Target, an immunoglobulin V-set domain-containing protein from Endopterygota: MIVSYVSWIRHRDIHILTVGSYTYTSDQRFQANHHPETDEWTLQIKWAQKRDAGIYECQISTQPVRSYFVSLNVVGKYPKHEQQMCI

Starting nanobody: QVQLVESGGGLVQPGGSLRLSCAASGSISIVIISGWYRQAPGKQRELVAHIDIEGTIEYADSVKGRFTISRDNAKNTVYLQMNSLKPEDTAVYYCNERFLARRGDSGRSPRQYDSWGQGTQVTVSS

The predicted pose of the binder on its target:
Amino acid sequence: MIVSYVSWIRHRDIHILTVGSYTYTSDQRFQANHHPETDEWTLQIKWAQKRDAGIYECQISTQPVRSYFVSLNVVGKYPKHEQQMCI
Amino acid sequence: QVQLVESGGGLVQPGGSLRLSCAASGSISIVIISGWYRQAPGKQRELVAHIDIEGTIEYADSVKGRFTISRDNAKNTVYLQMNSLKPEDTAVYYCNERFLARRGDSGRSPRQYDSWGQGTQVTVSS
Repeated sequence: MIVSYVSWIRHRDIHILTVGSYTYTSDQRFQANHHPETDEWTLQIKWAQKRDAGIYECQISTQPVRSYFVSLNVVGKYPKHEQQMCI
Repeated sequence: QVQLVESGGGLVQPGGSLRLSCAASGSISIVIISGWYRQAPGKQRELVAHIDIEGTIEYADSVKGRFTISRDNAKNTVYLQMNSLKPEDTAVYYCNERFLARRGDSGRSPRQYDSWGQGTQVTVSS
């Protein structure tokens, strides 16, 4: 009856990033991926910069809704791809 | 809070067509997935069709090729076009939507929830 979707939310500004694999935000560096064999969802942030550091919420569409919070730290001088996992 | 109202049901002869509509009203945010379910007397509710935010569509095998789901985001309405209707399609049809809704207060994370319509009767009979 119910399809489970993961939504990623940036907590710095309570900005909705992705819904399922769909990138809802205008910032196209964000992409959510579902890994069917492990049933894992990840959020990829291409060319992550220091301004991207902070808390990200992975919200799972269960009843009741479940949330997991991950912290992104961006270190070093150069932008790089970052990936956060929601299990 | 979102309310869903189905319309378009009725009595039709076998081979006929009906178009069901499900209009959403209230404070609507992001619709994750919309679907149609049906329940015949004495049976469990079963999926008929759903369409998600990416436009991916799935149909139950029993309706594939005869029914078409679509969504008009500007009108917040999901449709089910039912062609070549058979007596076994007789049921109450329910729409369901899962959406991500902001709560009224700033600083609070949006929440996902389901909403169900009250149902519309479809009867296919001679």

The site combined target strand residues, including S7, I9, I14, I16, V19, E57 and Q59, with loop residues such as Y5, Y22, Y24 and S61. The nanobody's CDR1 lay against target Y5, I16, V19 and Y24, and its CDR2 against Y5, V19, S21 and Y22. CDR3 covered target I9 and I16 and made hydrogen bonds to S7, I14, E57, Q59 and S61.

Every structure and every effect on binding described here came from computational prediction, not from experiment. Each candidate was compared with the parent, the best design up to that point. All replacements were in the nanobody, which is numbered sequentially rather than by an antibody scheme.

## Candidate 1: I32Y

I32Y put a large aromatic ring in CDR1, where the isoleucine had rested against target Y5 and V19. Predicted affinity decreased. The complex could not be modelled reliably, so the tyrosine's contacts were unknown, but the space between those target residues may have been too small for it.

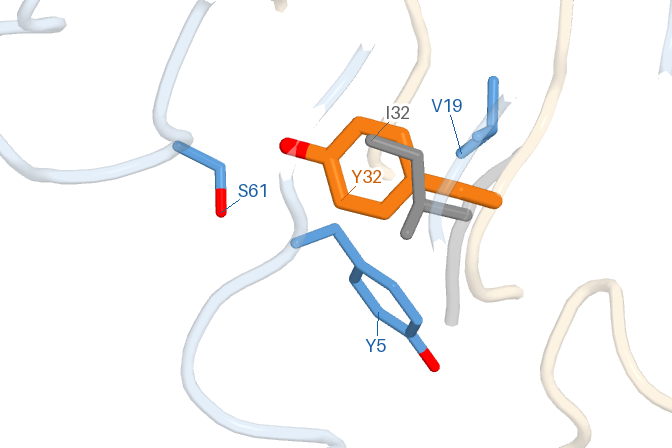
I32Y with target Y5, V19 and S61, showing the old side chain in gray, the new one in orange and the target's residues in blue. Here and below, any dashes link polar atoms that lie close in one sampled model; the text counts only contacts that most of the models share.

## Candidate 2: P110T

P110T replaced a CDR3 proline that lay against target I9 and I16 and hydrogen-bonded through its backbone to Q59. The candidate was predicted to bind much more weakly, and no dependable binding geometry emerged. Proline offers a nonpolar ring and restricts the backbone, so the more flexible, polar threonine may have compromised both the fit and the loop's shape.

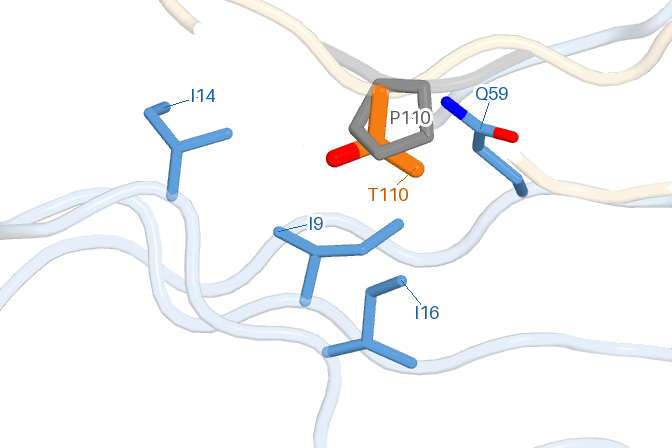
P110T with target I9, I14, I16 and Q59.

## Candidate 3: R98L

R98L removed a CDR3 arginine that touched target S61 and hydrogen-bonded to both its side chain and its backbone. Predicted binding was improved, and this candidate became the parent. Leucine kept the contact with S61 without those bonds, while nanobody E54 and R102 lost their bonds to the backbone of target Y22 and I14, respectively. Burying a charge is costly, and the arginine's bonds may not have repaid that cost.

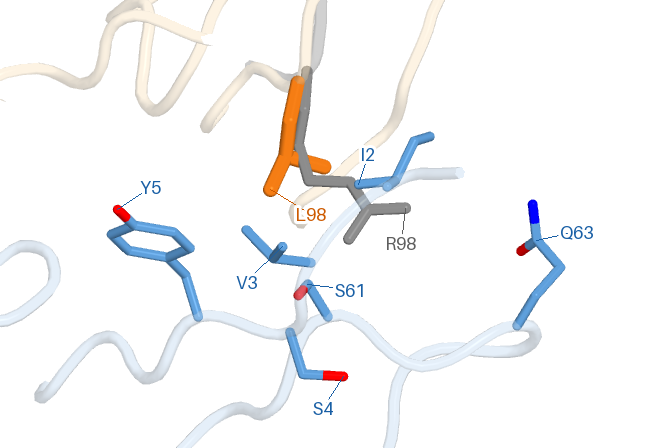
R98L with nearby target residues, including Y5, S61 and Q63.

## Candidate 4: I30P

I30P introduced proline into CDR1 in place of an isoleucine that touched target Y24. The replacement was predicted to impair binding. Proline reached target I16 and V19 as well as Y24, but nanobody I32 lost V19 and gained V3, and D52 came away from target Y5. The ring may have reshaped CDR1 at its neighbours' expense.

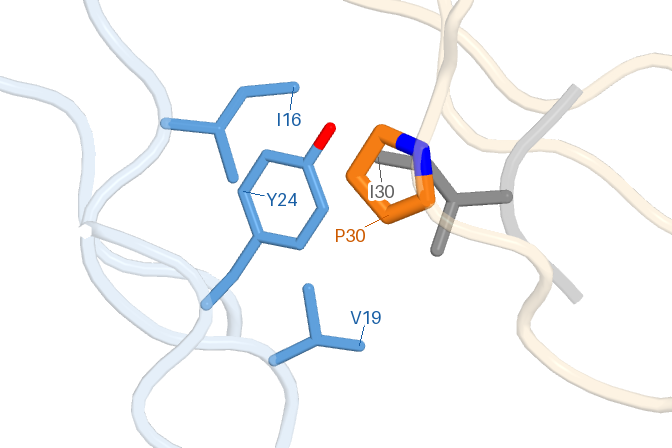
I30P with target I16, V19 and Y24.

## Candidate 5: I32L

I32L exchanged the CDR1 isoleucine beside target Y5 and V19 for its isomer. Predicted affinity fell sharply, and the model gave no trustworthy placement of the nanobody. Since leucine matches isoleucine in size and hydrophobicity, this result and that of I32Y suggested a need for a particular shape, perhaps isoleucine's branch close to the backbone.

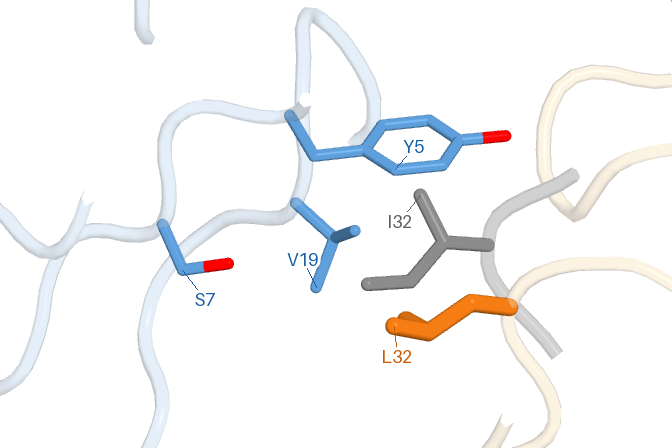
I32L with target Y5, S7 and V19.

## Candidate 6: D52R

D52R reversed the charge of a CDR2 residue that touched target Y5 and hydrogen-bonded to it. The candidate was predicted to bind more weakly. Arginine still met Y5 but made no hydrogen bond. Nanobody E54 lost target S21, L98 lost S61, and Q112 lost a bond to the S61 backbone, so the long side chain may have nudged the surrounding interface out of position.

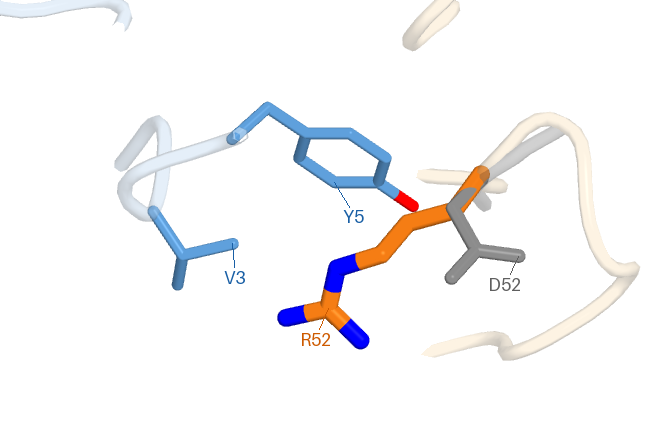
D52R with target V3 and Y5.

## Candidate 7: S109K

S109K lengthened a CDR3 residue that touched target I9 and hydrogen-bonded to E57. Predicted binding was reduced. Lysine formed a salt bridge with E57 and lay against I14, giving up I9. The charge pair may have been worth less than the cost of immobilising and partly dehydrating a lysine beside nonpolar residues.

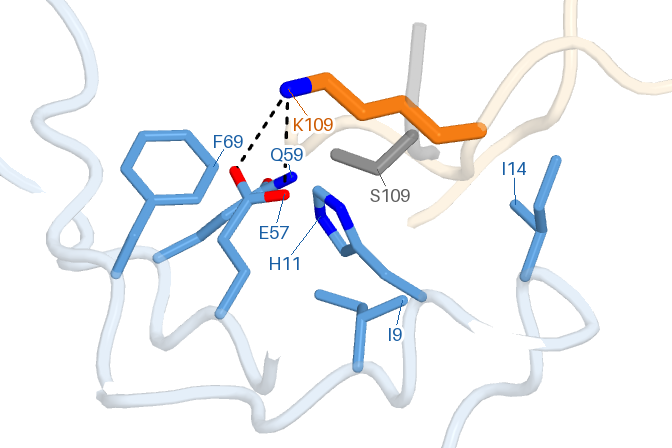
S109K with nearby target residues, including I9, I14 and E57.

## Candidate 8: L98Q

L98Q put a polar side chain of similar size in place of the CDR3 leucine resting on target S61. It was predicted to impair binding severely, and the arrangement of the complex was too uncertain to read contacts from. As with the original arginine, a polar group appeared less suited to this spot than a hydrocarbon.

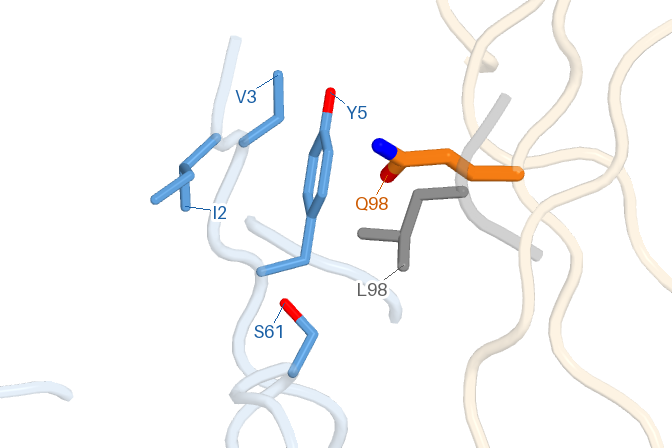
L98Q with target I2, V3, Y5 and S61.

## Candidate 9: A101L/D114S

A101L/D114S changed two peripheral CDR3 residues: A101 only grazed target I16, and D114 only grazed Q63. Predicted affinity decreased greatly, with no credible model of the bound state. The parent's slight contacts did not explain this. An effect on loop conformation was possible, but it could not be assigned to either replacement.

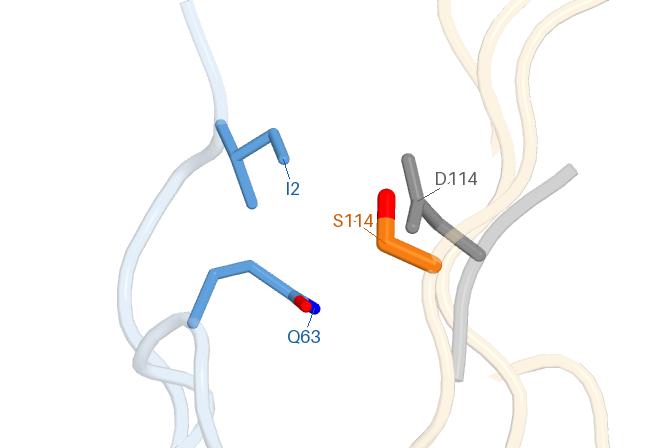
D114S with target I2 and Q63.

## Candidate 10: E54L

E54L made a CDR2 residue nonpolar where the glutamate had lain against target S21 and Y22. This candidate was predicted to bind more weakly than the parent. Leucine kept both contacts, and nanobody R102 regained its hydrogen bond to the backbone of target I14, so the contacts offered no explanation.

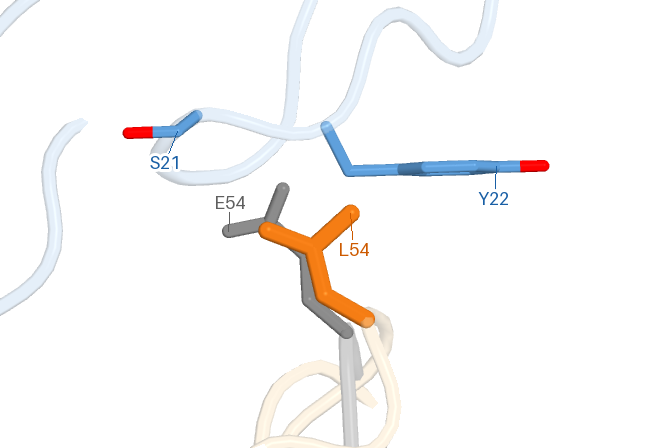
E54L with target S21 and Y22.

## Candidate 11: Q112F

Q112F replaced a well-connected CDR3 glutamine. It had touched target Q59, S61 and V65, and hydrogen-bonded to S7, to the S61 backbone and, through its own backbone, to Q59. Predicted affinity increased, and the replacement was carried forward.

Phenylalanine kept the backbone bond and spread across target Y5, V6, S7, Q59, I60 and S61. Nanobody L98 gained contact with target Y5, while D52 lost Y5 and I53 lost V19. Covering this surface with a flat ring probably outweighed the lost hydrogen bonds, even though several of the target side chains were polar.

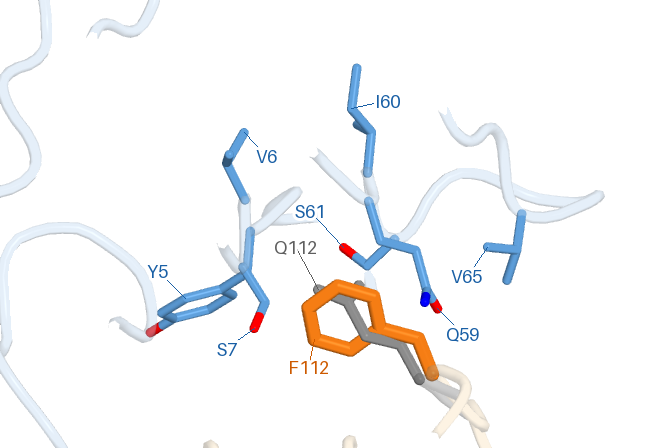
Q112F with nearby target residues, including Y5, S7, Q59, I60 and S61.

## Candidate 12: R111Y

R111Y placed an aromatic residue in CDR3 where arginine had made only marginal contact with target Q59 and V65. Predicted binding was greatly reduced, and the nanobody could not be positioned with confidence. Such light contacts did not account for the result, though the loss of positive charge in the vicinity of target E57 may have contributed.

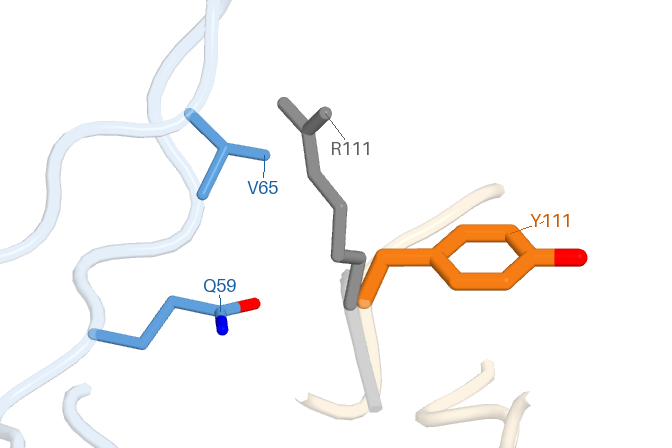
R111Y with target Q59 and V65.

## Candidate 13: L100F/F112Q

L100F/F112Q enlarged the CDR3 leucine that touched target I16 and restored glutamine where F112 had covered Y5 to S7 and Q59 to S61. The pair was predicted to impair binding. F100 touched target S7 and I16, while Q112 hydrogen-bonded to S7 and Q59 but no longer reached Y5, V6 or I60. Given candidate 11, the reversion could have explained the decline, leaving the effect of F100 unresolved.

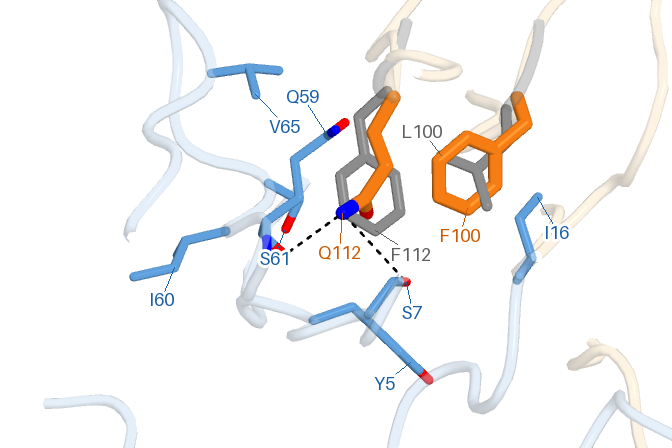
L100F/F112Q with nearby target residues, including Y5, S7, I16, Q59 and S61.

## Candidate 14: L98S

L98S shortened the CDR3 leucine that now touched both target Y5 and S61. Predicted affinity decreased. Serine only brushed target I2, and nanobody F112 shifted toward Q63, losing S7, Q59 and I60. Leucine thus seemed to help seat the phenylalanine. It was favored over arginine, glutamine and serine alike, consistent with a preference for nonpolar bulk here.

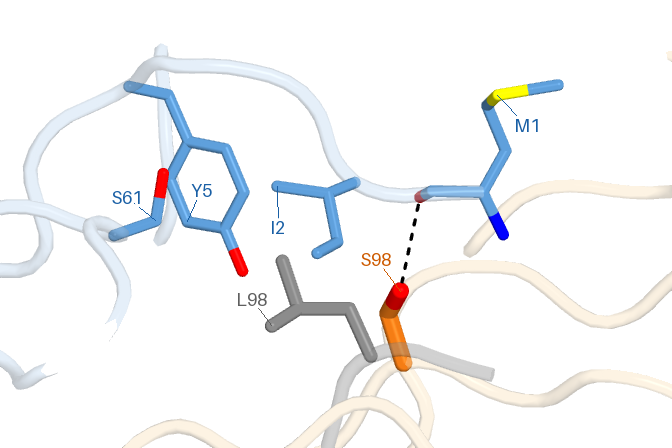
L98S with target M1, I2, Y5 and S61.

## Candidate 15: D114N

D114N neutralised a CDR3 aspartate on the fringe of target M1 and Q63. Predicted binding was essentially unchanged, and the parent was retained. Asparagine stayed in faint contact with Q63, suggesting that the negative charge mattered little in this parent.

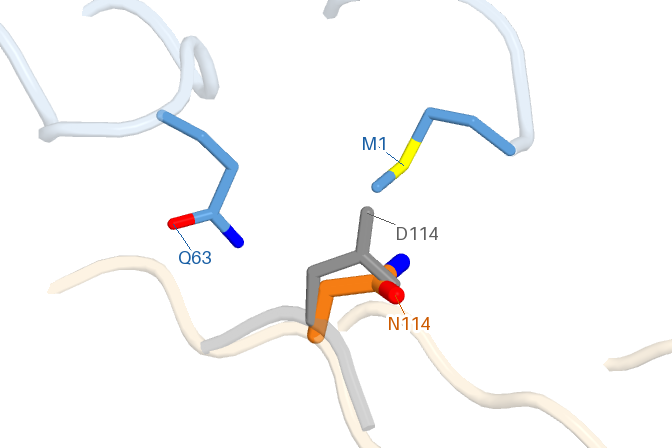
D114N with target M1 and Q63.

## Candidate 16: L100I/S109L

L100I/S109L altered two CDR3 residues: L100 had touched target I16, and S109 had hydrogen-bonded to E57. Predicted affinity stayed about the same, and neither replacement was kept. I100 only skimmed target S7, I16 and V19, while L109 traded the hydrogen bond for contact with I14. Both changes may have been neutral, or their effects may have cancelled.

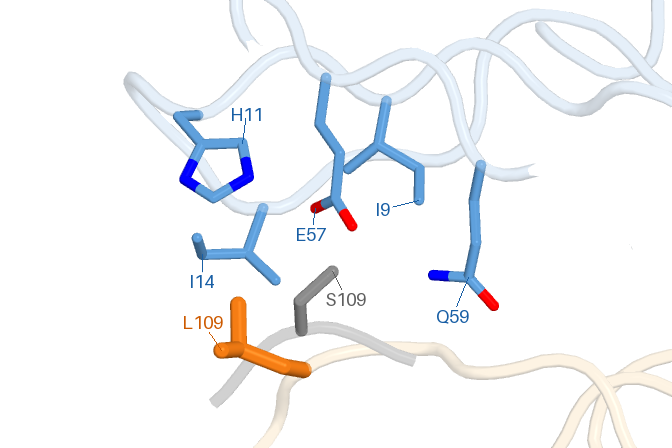
S109L with nearby target residues, including I9, I14 and E57.

## Candidate 17: I53W/E54L

I53W/E54L changed adjacent CDR2 residues, both of which had touched target Y22. The candidate was predicted to bind more tightly and became the parent. Tryptophan spanned target V19, Y22 and Y24, and leucine stayed on Y22. New hydrogen bonds linked nanobody Y37 to the backbone of target I2, R102 to Y24, and D114 to Q63, while I30 lost target I16.

A large ring suits such an aromatic patch, and E54L alone had reduced predicted binding in an earlier parent, so tryptophan was the likelier contributor. It was never tried alone, however, and the two may have worked together.

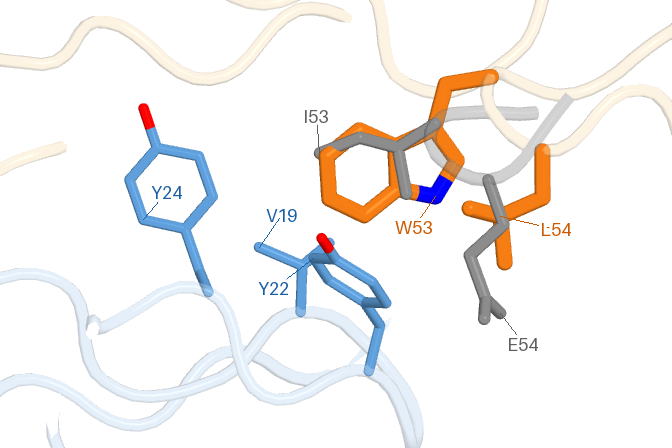
I53W/E54L with target V19, Y22 and Y24.

## Candidate 18: F112V

F112V put a small branched residue in place of the CDR3 ring that covered target Y5, V6, S7, Q59 and S61. Predicted affinity dropped steeply, and no reliable complex was obtained. Hydrophobicity alone appeared insufficient: valine was probably too short for the surface that phenylalanine, and less fully glutamine, had reached.

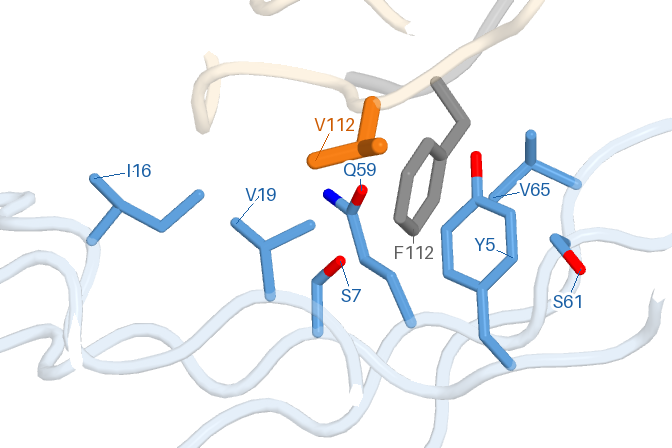
F112V with nearby target residues, including Y5, S7, Q59 and S61.

## The final design and the target's preferences

The best design was candidate 17, carrying I53W/E54L/R98L/Q112F: QVQLVESGGGLVQPGGSLRLSCAASGSISIVIISGWYRQAPGKQRELVAHIDWLGTIEYADSVKGRFTISRDNAKNTVYLQMNSLKPEDTAVYYCNELFLARRGDSGRSPRFYDSWGQGTQVTVSS

It was predicted to bind far more tightly than the starting nanobody, although confidence in its modelled interface was only moderate.

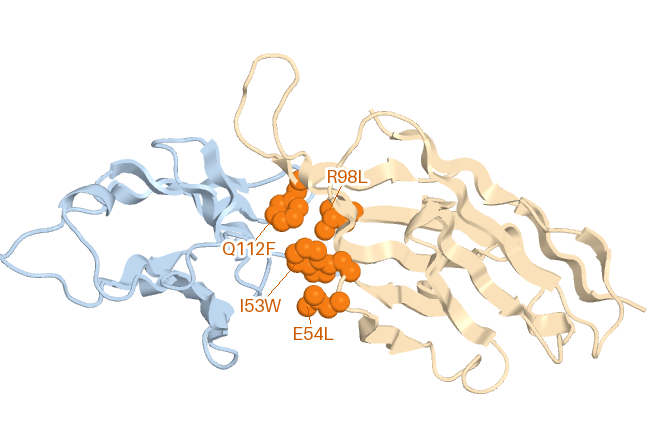
The whole final complex, with the target in pale blue, the nanobody in pale orange and the side chains that differ from the start as orange spheres.

The predictions favored well-fitted nonpolar side chains on three parts of the target. Around target Y5, S7, Q59 and S61, they favored an aromatic ring at nanobody position 112, supported by leucine at 98. On target V19, Y22 and Y24, they favored W53 and L54 as a pair, with I32 bridging V19 and Y5. On target I9, I14 and I16, they favored keeping P110, whose backbone, like that of F112, hydrogen-bonded to Q59. Nanobody R111 was also worth keeping, and in the final model it formed a salt bridge with target E57 and a hydrogen bond to S67. Position 114 tolerated asparagine, and I100 with L109 was tolerated as a pair.

The predictions disfavored polar or charged residues at nanobody position 98, valine or glutamine at 112, leucine or tyrosine at 32, threonine at 110 and tyrosine at 111. They also went against proline at 30, long cationic side chains at 52 and 109, E54L alone and the A101L/D114S pair. An extra contact or salt bridge was not enough to raise predicted affinity; the gains came with side chains that appeared to match the shape of the surface, even at the price of hydrogen bonds.